Designing a minibinder against a bacterial thioesterase

The target was a bacterial thioesterase, a member of the enzyme class that hydrolyses thioester bonds.

Target sequence: MSSPQLPLASGLEATFEKVVPFEWTIAHYNPSLPAILSTPSMIAMMEIAAARAVECALPEGMMTLGTRIEIDHLKSCPQGSTVTAWARLDKIDGRFLYFEVEARHGNVVLGRGRVGRAIVDTKRFIKASGA

Its binding site combined a strand running from Met63 to His73 with neighbouring helices bearing Ile26, Tyr29, Thr39, Pro40, Ile43 and Glu47. The starting binder, 76 residues long, paired its first strand with the target's strand through backbone hydrogen bonds and laid a helix alongside.

Starting binder: QDILPDISYLRFVIKLRDRENGISYEVTFDLERDKETKKVTVRDYVSGPDPDDEEVQAEFEGLKEMVKKEFLELVQ

Here is the predicted structure of the unmutated complex.
């Protein structure tokens, strides 16, 4: 297993940006509701940002999977809004990684909080599940 | 550290606070894949506002879909 390109250290960060499609709104689940960004879609964006933040600090064949979410959902925004999720690695506890996360539409904070992710071996996981 | 070399279960804890409406809810998802049958089960525990609220129901269904999809992708 090759060494990672960057050290795994607190302060690693990344963003993920998306224009909100209809499928990411609560109207996707109940058409009688307004087409505003859903909480699970906002969280998915935050988790993508967190995974990206450490991507180059993990050895080849390693990935992360989500284990904990604690989020304040403060405001929403309509379909068509550009939303940016940001994540920063705050704490490393063995294989457990804890991130500060935030999602924004322009200058408006939509949500913020913390997510936890665990480092796992993709190759061993694939072998155990399929081979 | 290979505590999760064979992922057959995951407990996914989600705490959400809707401060705009003064509502707090927390949900825990327990996802398991039976070792012998390969059947996936999802259990959820919810505490918070009345589940009859349509917005709350839509959010819960979306969260359940999200964690189930993520788990299935990891175990397939």
């Amino acid at each position: 297993m090759s060494s990672p390109q960057l050290p795994l250290a607190s302060g690693l960060e990344a963003t993920f940006e998306k224009v909100v499609p209809f499928e990411w709104t609560i109207a996707h689940y109940n058409p009688s509701l307004p087409a505003i960004l859903s909480t699970p879609s906002m969280i998915a964006m935050m988790e993508i940002a967190a995974a990206r933040a450490v991507e180059c600090a993990l050895p080849e064949g390693m990935m992360t999977l989500g284990t904990r979410i604690e989020i304040d959902h403060l405001k929403s925004c309509p379909q068509g809004s550009t939303v940016t999720a940001w994540a920063r690695l705050d704490k490393i506890d063995g294989r457990f990684l804890y991130f500060e996360v935030e999602a924004r539409h322009g200058n408006v904070v939509l949500g913020r909080g913390r997510v936890g992710r665990a480092i796992v071996d993709t190759k061993r996981f694939i072998k155990a599940s399929g081979a | 550290q290979d505590i999760l070399p064979d992922i057959s279960y995951l407990r996914f804890v989600i705490k959400l606070r809707d401060r705009e409406n003064g509502i707090s809810y927390e949900v825990t998802f327990d996802l398991e894949r039976d070792k012998e049958t390969k059947k996936v089960t999802v259990r959820d525990y919810v505490s918070g506002p009345d589940p009859d609220d349509e917005e709350v129901q839509a959010e819960f269904e979306g969260l359940k879909e999200m964690v189930k999809k993520e788990f299935l992708e990891l175990v397939q």

All structures and outcomes below were computed, and none was tested experimentally. Each mutant was made from, and compared with, the best design up to that point, called the parent sequence.

Mutant 1. The variant carrying Phe12Met and Glu59His behaved as a compromised binder in the prediction and was discarded. Binder Phe12 had rested on target Gly66, Thr67 and Ile69, while binder Glu59 had hydrogen-bonded to target Thr39. The mutant could not be placed reliably on the target, so neither change could be singled out.

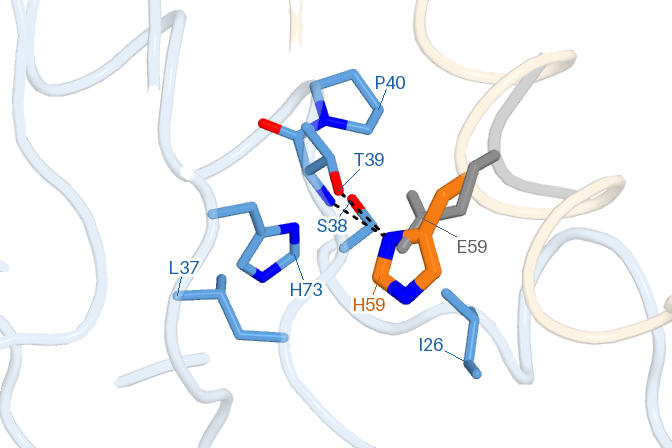
Glu59His near target Ile26, Ser38, Thr39 and Pro40, with the old side chain gray, the new one orange and target residues blue. Each close-up shows one of several predicted models, with close polar atoms joined by dashes; the text counts only contacts that most of the models share.

Mutant 2. Ile14Tyr and Glu65Asp, applied together, yielded a much looser predicted binder, and both were dropped. Binder Ile14 had lain against target Ile69, and binder Glu65 against target Tyr29. No trustworthy binding geometry emerged. Tyrosine may have been too bulky, or aspartate too short to reach its neighbour.

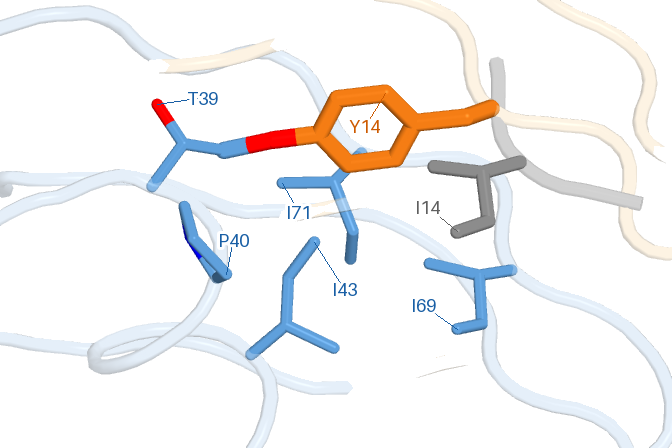
Ile14Tyr beside target Ile43, Ile69 and Ile71.

Mutant 3. Predicted affinity after Leu4Glu and Leu63Lys stood far below that of the parent sequence, which was retained. The binder's two leucines had touched target Val120 and Pro40, respectively. The mutant's position was uncertain, but placing charges against nonpolar surfaces plausibly cost hydrophobic contact and made it harder to shed water.

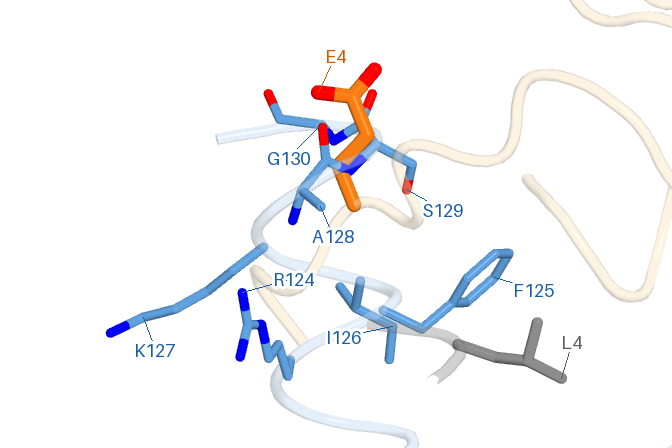
Leu4Glu, laid onto the earlier design's pose, with target residues Arg124 to Gly130.

Mutant 4. With Leu10His and Arg19Tyr, modelled affinity rose sharply, and this mutant became the parent sequence. Binder His10 kept leucine's contact with target Leu65, reached Thr67 and hydrogen-bonded to the Gly66 backbone. Binder Tyr19 gave up arginine's salt bridge to target Asp72 but stayed against Asp72 and Leu74, and formed a backbone hydrogen bond with His73. Binder Asp18 and Glu20 also engaged that histidine. Securing both ends of the strand pairing probably helped, though the two changes were not separated.

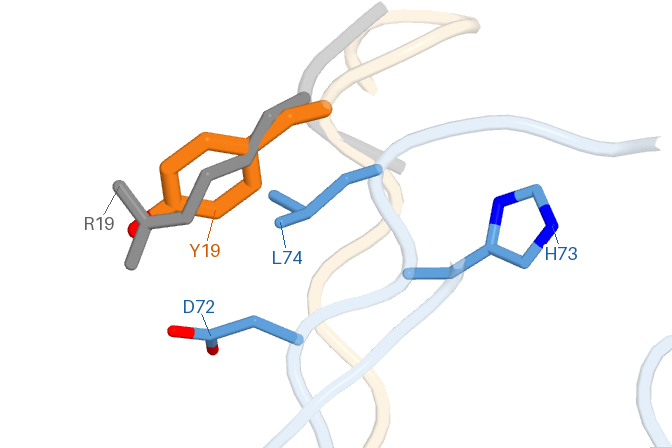
Arg19Tyr beside target Asp72, His73 and Leu74.

Mutant 5. The variant with Asp18Leu and Leu74Tyr behaved in the model much like the parent sequence and was not kept. Binder Leu18 lost aspartate's hydrogen bond to target His73. Binder Tyr74 preserved contact with target Leu65 and Val120, and traded contact with Thr122 for a hydrogen bond to the Asp121 backbone. Gain and loss may have cancelled, or both may have been minor.

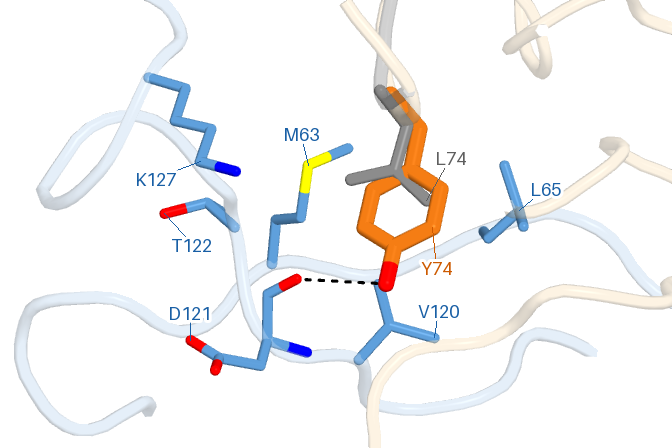
Leu74Tyr among target Met63, Leu65, Val120, Asp121 and Thr122.

Mutant 6. Ser8Ile with Phe12Met yielded a tighter predicted binder, which became the parent sequence. Binder Ser8 had made no lasting contact, whereas isoleucine reached target Phe125, a suitable partner for a nonpolar side chain. Binder Met12 covered the same target stretch as phenylalanine, Gly66 to Ile69. Methionine was therefore acceptable here, casting suspicion on His59 in mutant 1, although that mutant had a different parent.

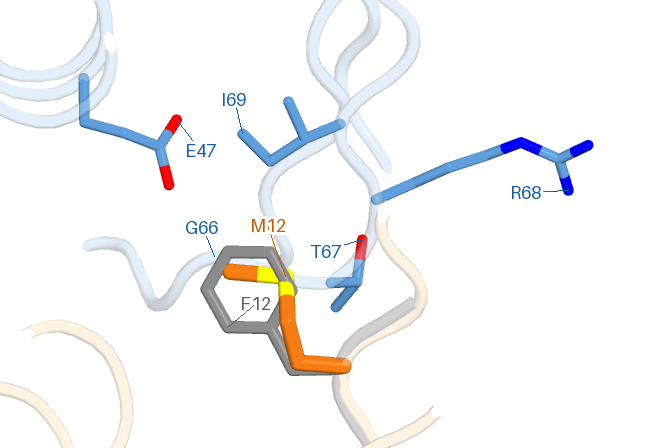
Phe12Met beside target Glu47 and Gly66 to Ile69.

Mutant 7. Computed affinity after Lys15Arg, Glu59Lys and Glu70Gln stood far below that of the parent sequence, and all three were discarded. Binder Arg15 gained a salt bridge to target Glu70 but remained near the like-charged Arg68. Binder Lys59 lost the hydrogen bond to target Thr39 and the contact with Pro40, while binder Gln70 lost a salt bridge to target Arg117. Unlike glutamate, lysine cannot accept a side-chain hydrogen bond, which offered one possible explanation.

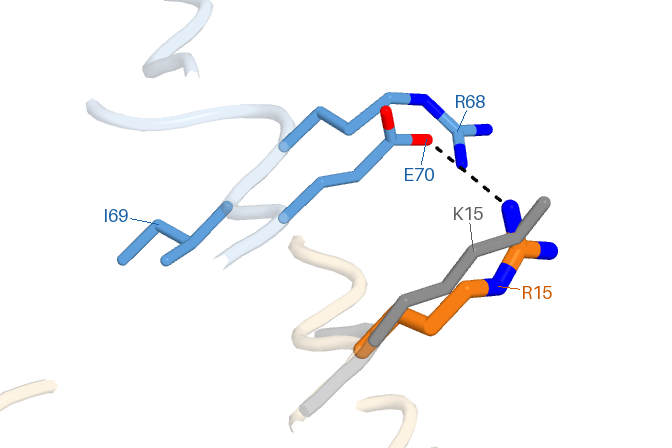
Lys15Arg beside target Arg68, Ile69 and Glu70.

Mutant 8. With Arg11Gln and Tyr19Phe, predicted affinity held steady, and the parent sequence stayed. Either residue at binder position 11 only grazed target Gly66 and Thr67. Binder Phe19 reproduced tyrosine's contacts with target Asp72 and Leu74 and its backbone bond to His73, suggesting that the hydroxyl was dispensable.

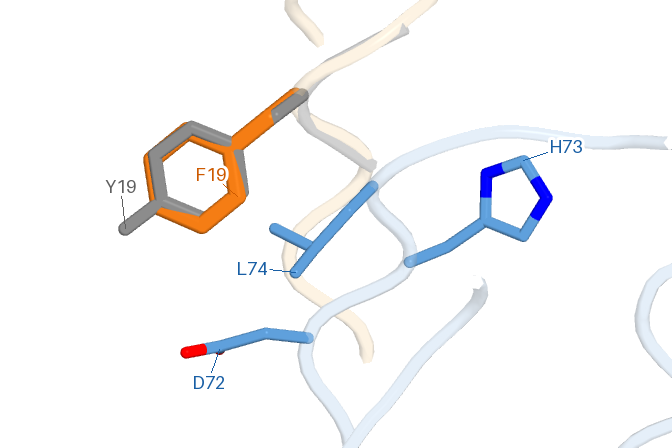
Tyr19Phe next to target Asp72, His73 and Leu74.

Mutant 9. The variant bearing Glu59His and Gly62Leu behaved as a severely compromised binder in the prediction and was dropped. Binder His59 still hydrogen-bonded to target Thr39, and binder Leu62 met target Ile26, Tyr29 and Pro40, where glycine had made little contact. Meanwhile, the binder's strand lost contacts with target Thr67, Arg68 and His73. The added bulk may have shifted the binder, but the contacts did not clearly account for so large a loss. Every mutant replacing Glu59 had now fared worse, though always with other changes present.

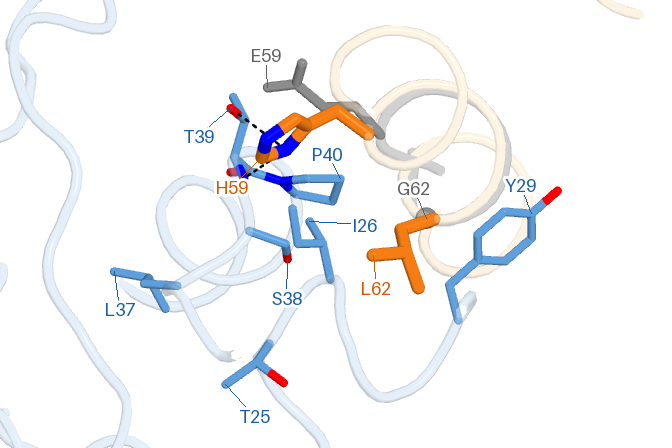
Glu59His and Gly62Leu near target Ile26, Tyr29, Thr39 and Pro40.

Mutant 10. Arg17Lys and Arg33Leu yielded a binder predicted to match the parent sequence, and were not carried forward. Binder Lys17 lost the salt bridge to target Asp72 but kept the backbone bonds to Ile71 and His73. Binder Leu33 lost a hydrogen bond to target Ser129, while binder Lys35 and Phe71 picked up contacts. Neither arginine appeared essential.

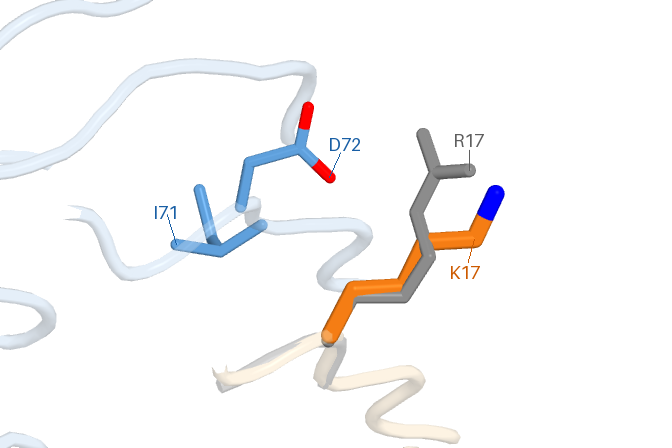
Arg17Lys beside target Ile71 and Asp72.

Mutant 11. Modelled affinity after Phe71Val and Val75Ile stood below that of the parent sequence, so both were discarded. Binder Phe71 had lacked a stable target contact, and valine merely brushed target Phe125. Binder Ile75 touched Phe125 as Val75 had. These contacts explained little, although losing a large ring might have loosened the binder's own packing.

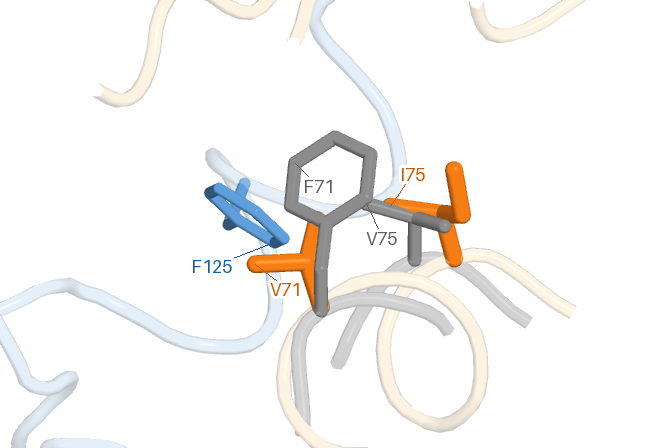
Phe71Val and Val75Ile near target Phe125.

Mutant 12. With Val13Phe, Asp18Gln and Glu54Leu, predicted affinity fell, and the parent sequence was retained. Binder Phe13 kept the backbone bonds to target Thr67 and Ile69 and added contact with Arg68. Binder Gln18 lost the hydrogen bond to target His73, and position 54 stayed at the fringe, near target Leu33. Since mutant 5 had lost the same bond without a net penalty, the bulky Phe13 was a reasonable but unproven suspect.

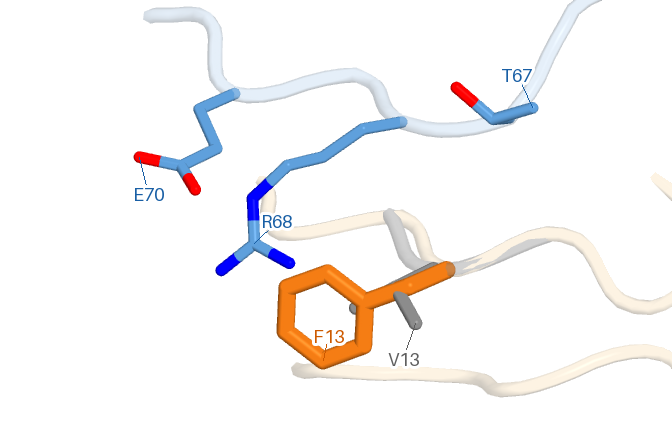
Val13Phe beside target Thr67, Arg68 and Glu70.

Mutant 13. The variant with Arg33Lys and Glu70Gln behaved in the model as an equivalent of the parent sequence and was not adopted. Binder Lys33 lost the hydrogen bond to target Ser129. Binder Glu70 had sat between an attractive target Arg117 and a repulsive Glu47, and neutral glutamine hydrogen-bonded to both while keeping its bond to the Gly66 backbone. This apparently even trade pointed to Arg15 or Lys59 as the likelier problem in mutant 7.

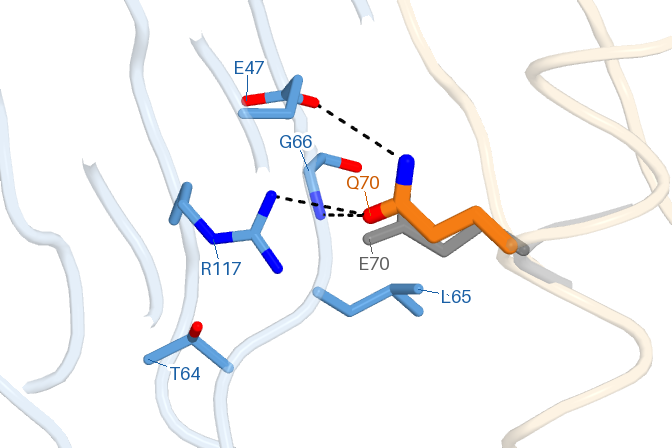
Glu70Gln among target Glu47, Leu65, Gly66 and Arg117.

Mutant 14. Val13Thr, Leu16Ile and Leu74Tyr together yielded a tighter predicted binder, which became the parent sequence. Binder Thr13 preserved the backbone bonds to target Thr67 and Ile69. Binder Ile16 stayed on target Thr39 and exchanged Ile71 for Ile43. Binder Tyr74 kept target Met63, Leu65 and Val120 but lost Thr122 and Phe125. Threonine and isoleucine both branch at the beta carbon and favor strands, so they may have supported the pairing. Tyr74 had brought no net gain in mutant 5, but no single change could be credited here.

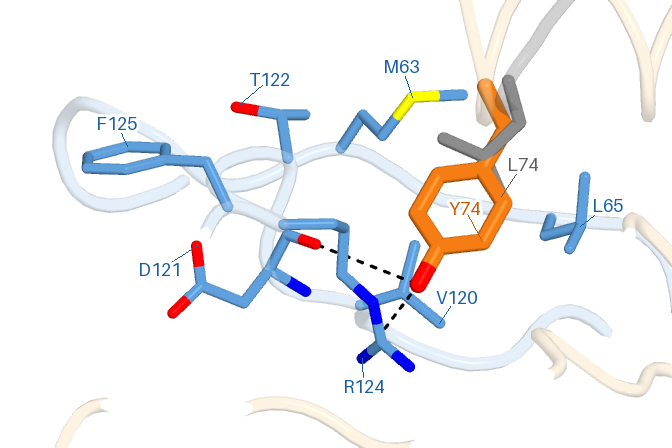
Leu74Tyr near target Met63, Leu65, Val120, Thr122 and Phe125.

Mutant 15. Predicted affinity after Ile3Val, Lys35Phe and Glu55Ile stood level with that of the parent sequence, which remained in place. Binder position 3 stayed clear of the target, Phe35 gained contact with target Phe125, and binder Ile55 settled against target Leu33, which glutamate had only skimmed. Extra nonpolar contact at these margins seemed to add little.

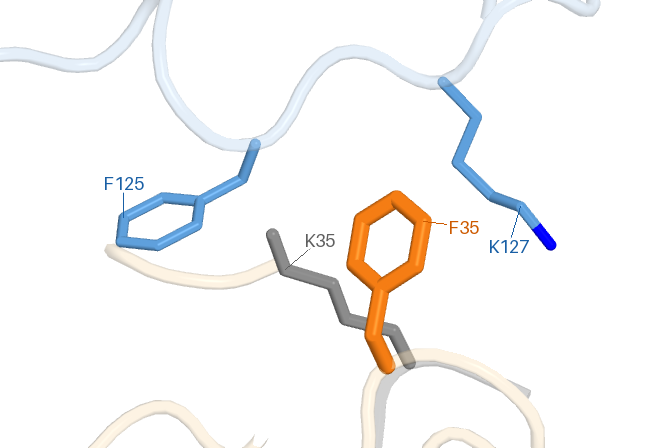
Lys35Phe near target Phe125 and Lys127.

Mutant 16. With Glu61Arg and Lys69Ser, computed affinity held steady, and neither change was kept. Binder Glu61 had leaned on target Tyr29, whereas arginine hydrogen-bonded to that residue's backbone. Binder position 69 made no lasting contact before or after. Position 61 thus appeared to accept a long polar side chain of either charge.

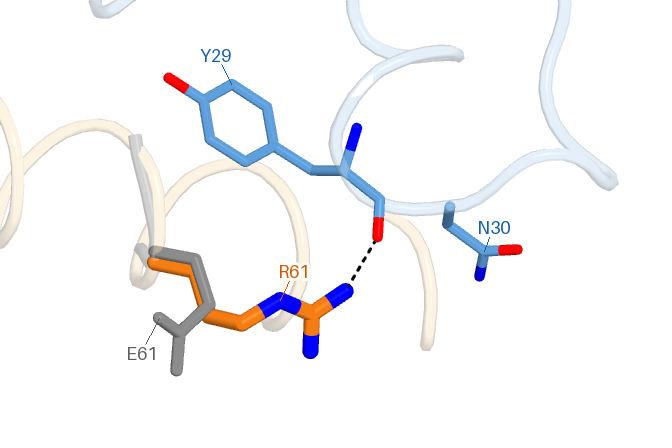
Glu61Arg beside target Tyr29 and Asn30.

Mutant 17. The variant carrying Met12Arg, Glu26Lys and Met66Ile was predicted to bind about as well as the parent sequence and was not adopted. Binder Arg12 exchanged contact with target Thr67 and Ile69 for a salt bridge to Glu47 and a hydrogen bond to the Gly66 backbone. Binder Ile66 kept target Ile43 and Ala44 and added Pro40, while binder position 26 stayed off the interface. Polar gains may have offset the lost packing.

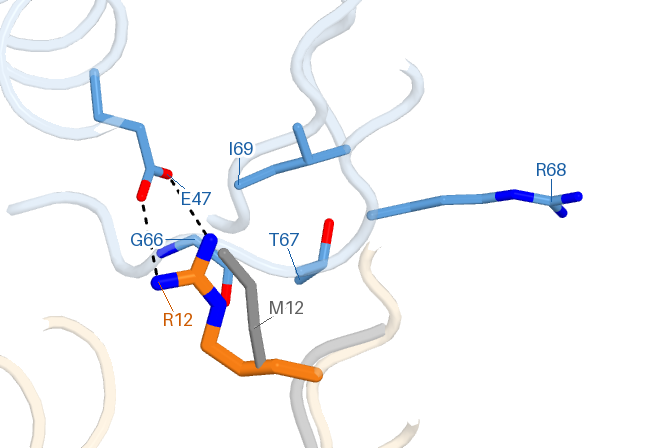
Met12Arg near target Glu47, Gly66, Thr67 and Ile69.

The best design overall was mutant 14, which carried Ser8Ile, Leu10His, Phe12Met, Val13Thr, Leu16Ile, Arg19Tyr and Leu74Tyr. It was predicted to bind far better than the starting binder, with a confidently modelled interface.

Final binder: QDILPDIIYHRMTIKIRDYENGISYEVTFDLERDKETKKVTVRDYVSGPDPDDEEVQAEFEGLKEMVKKEFLEYVQ

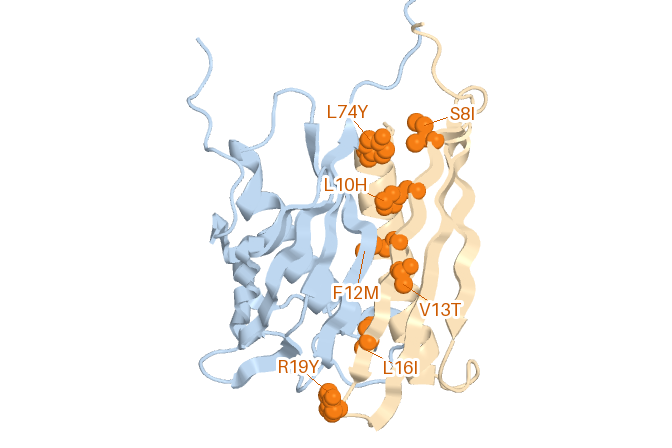
The final complex, with the target pale blue, the binder pale orange and the side chains that differ from the start shown as orange spheres.

The predictions favored a binder whose strand paired with target Thr67, Ile69, Ile71 and His73 through the backbones of positions 13, 15, 17 and 19. Along that strand, they favored histidine at 10 to reach the target's Gly66 backbone, compact beta-branched residues at 13, 14 and 16, and an aromatic ring at 19 against target Asp72 and Leu74. Position 12 accepted methionine or arginine. Isoleucine at 8 accompanied a gain, although its contact with target Phe125 did not persist in the final model.

On the binder's helix, the predictions favored glutamate at 59 facing target Thr39, nonpolar residues at 63 and 66 over target Pro40, Ile43 and Ala44, and tyrosine or leucine at 74 against target Met63, Leu65 and Val120. Either glutamate or glutamine suited position 70, between target Glu47 and Arg117.

Because the changes came in groups, the warnings were tentative. The predictions argued against replacing binder Glu59, putting charges at 4 and 63, adding bulk at 13, 14 or 62, and shortening Glu65 or Phe71. An additional salt bridge or nonpolar contact did not reliably improve predicted binding.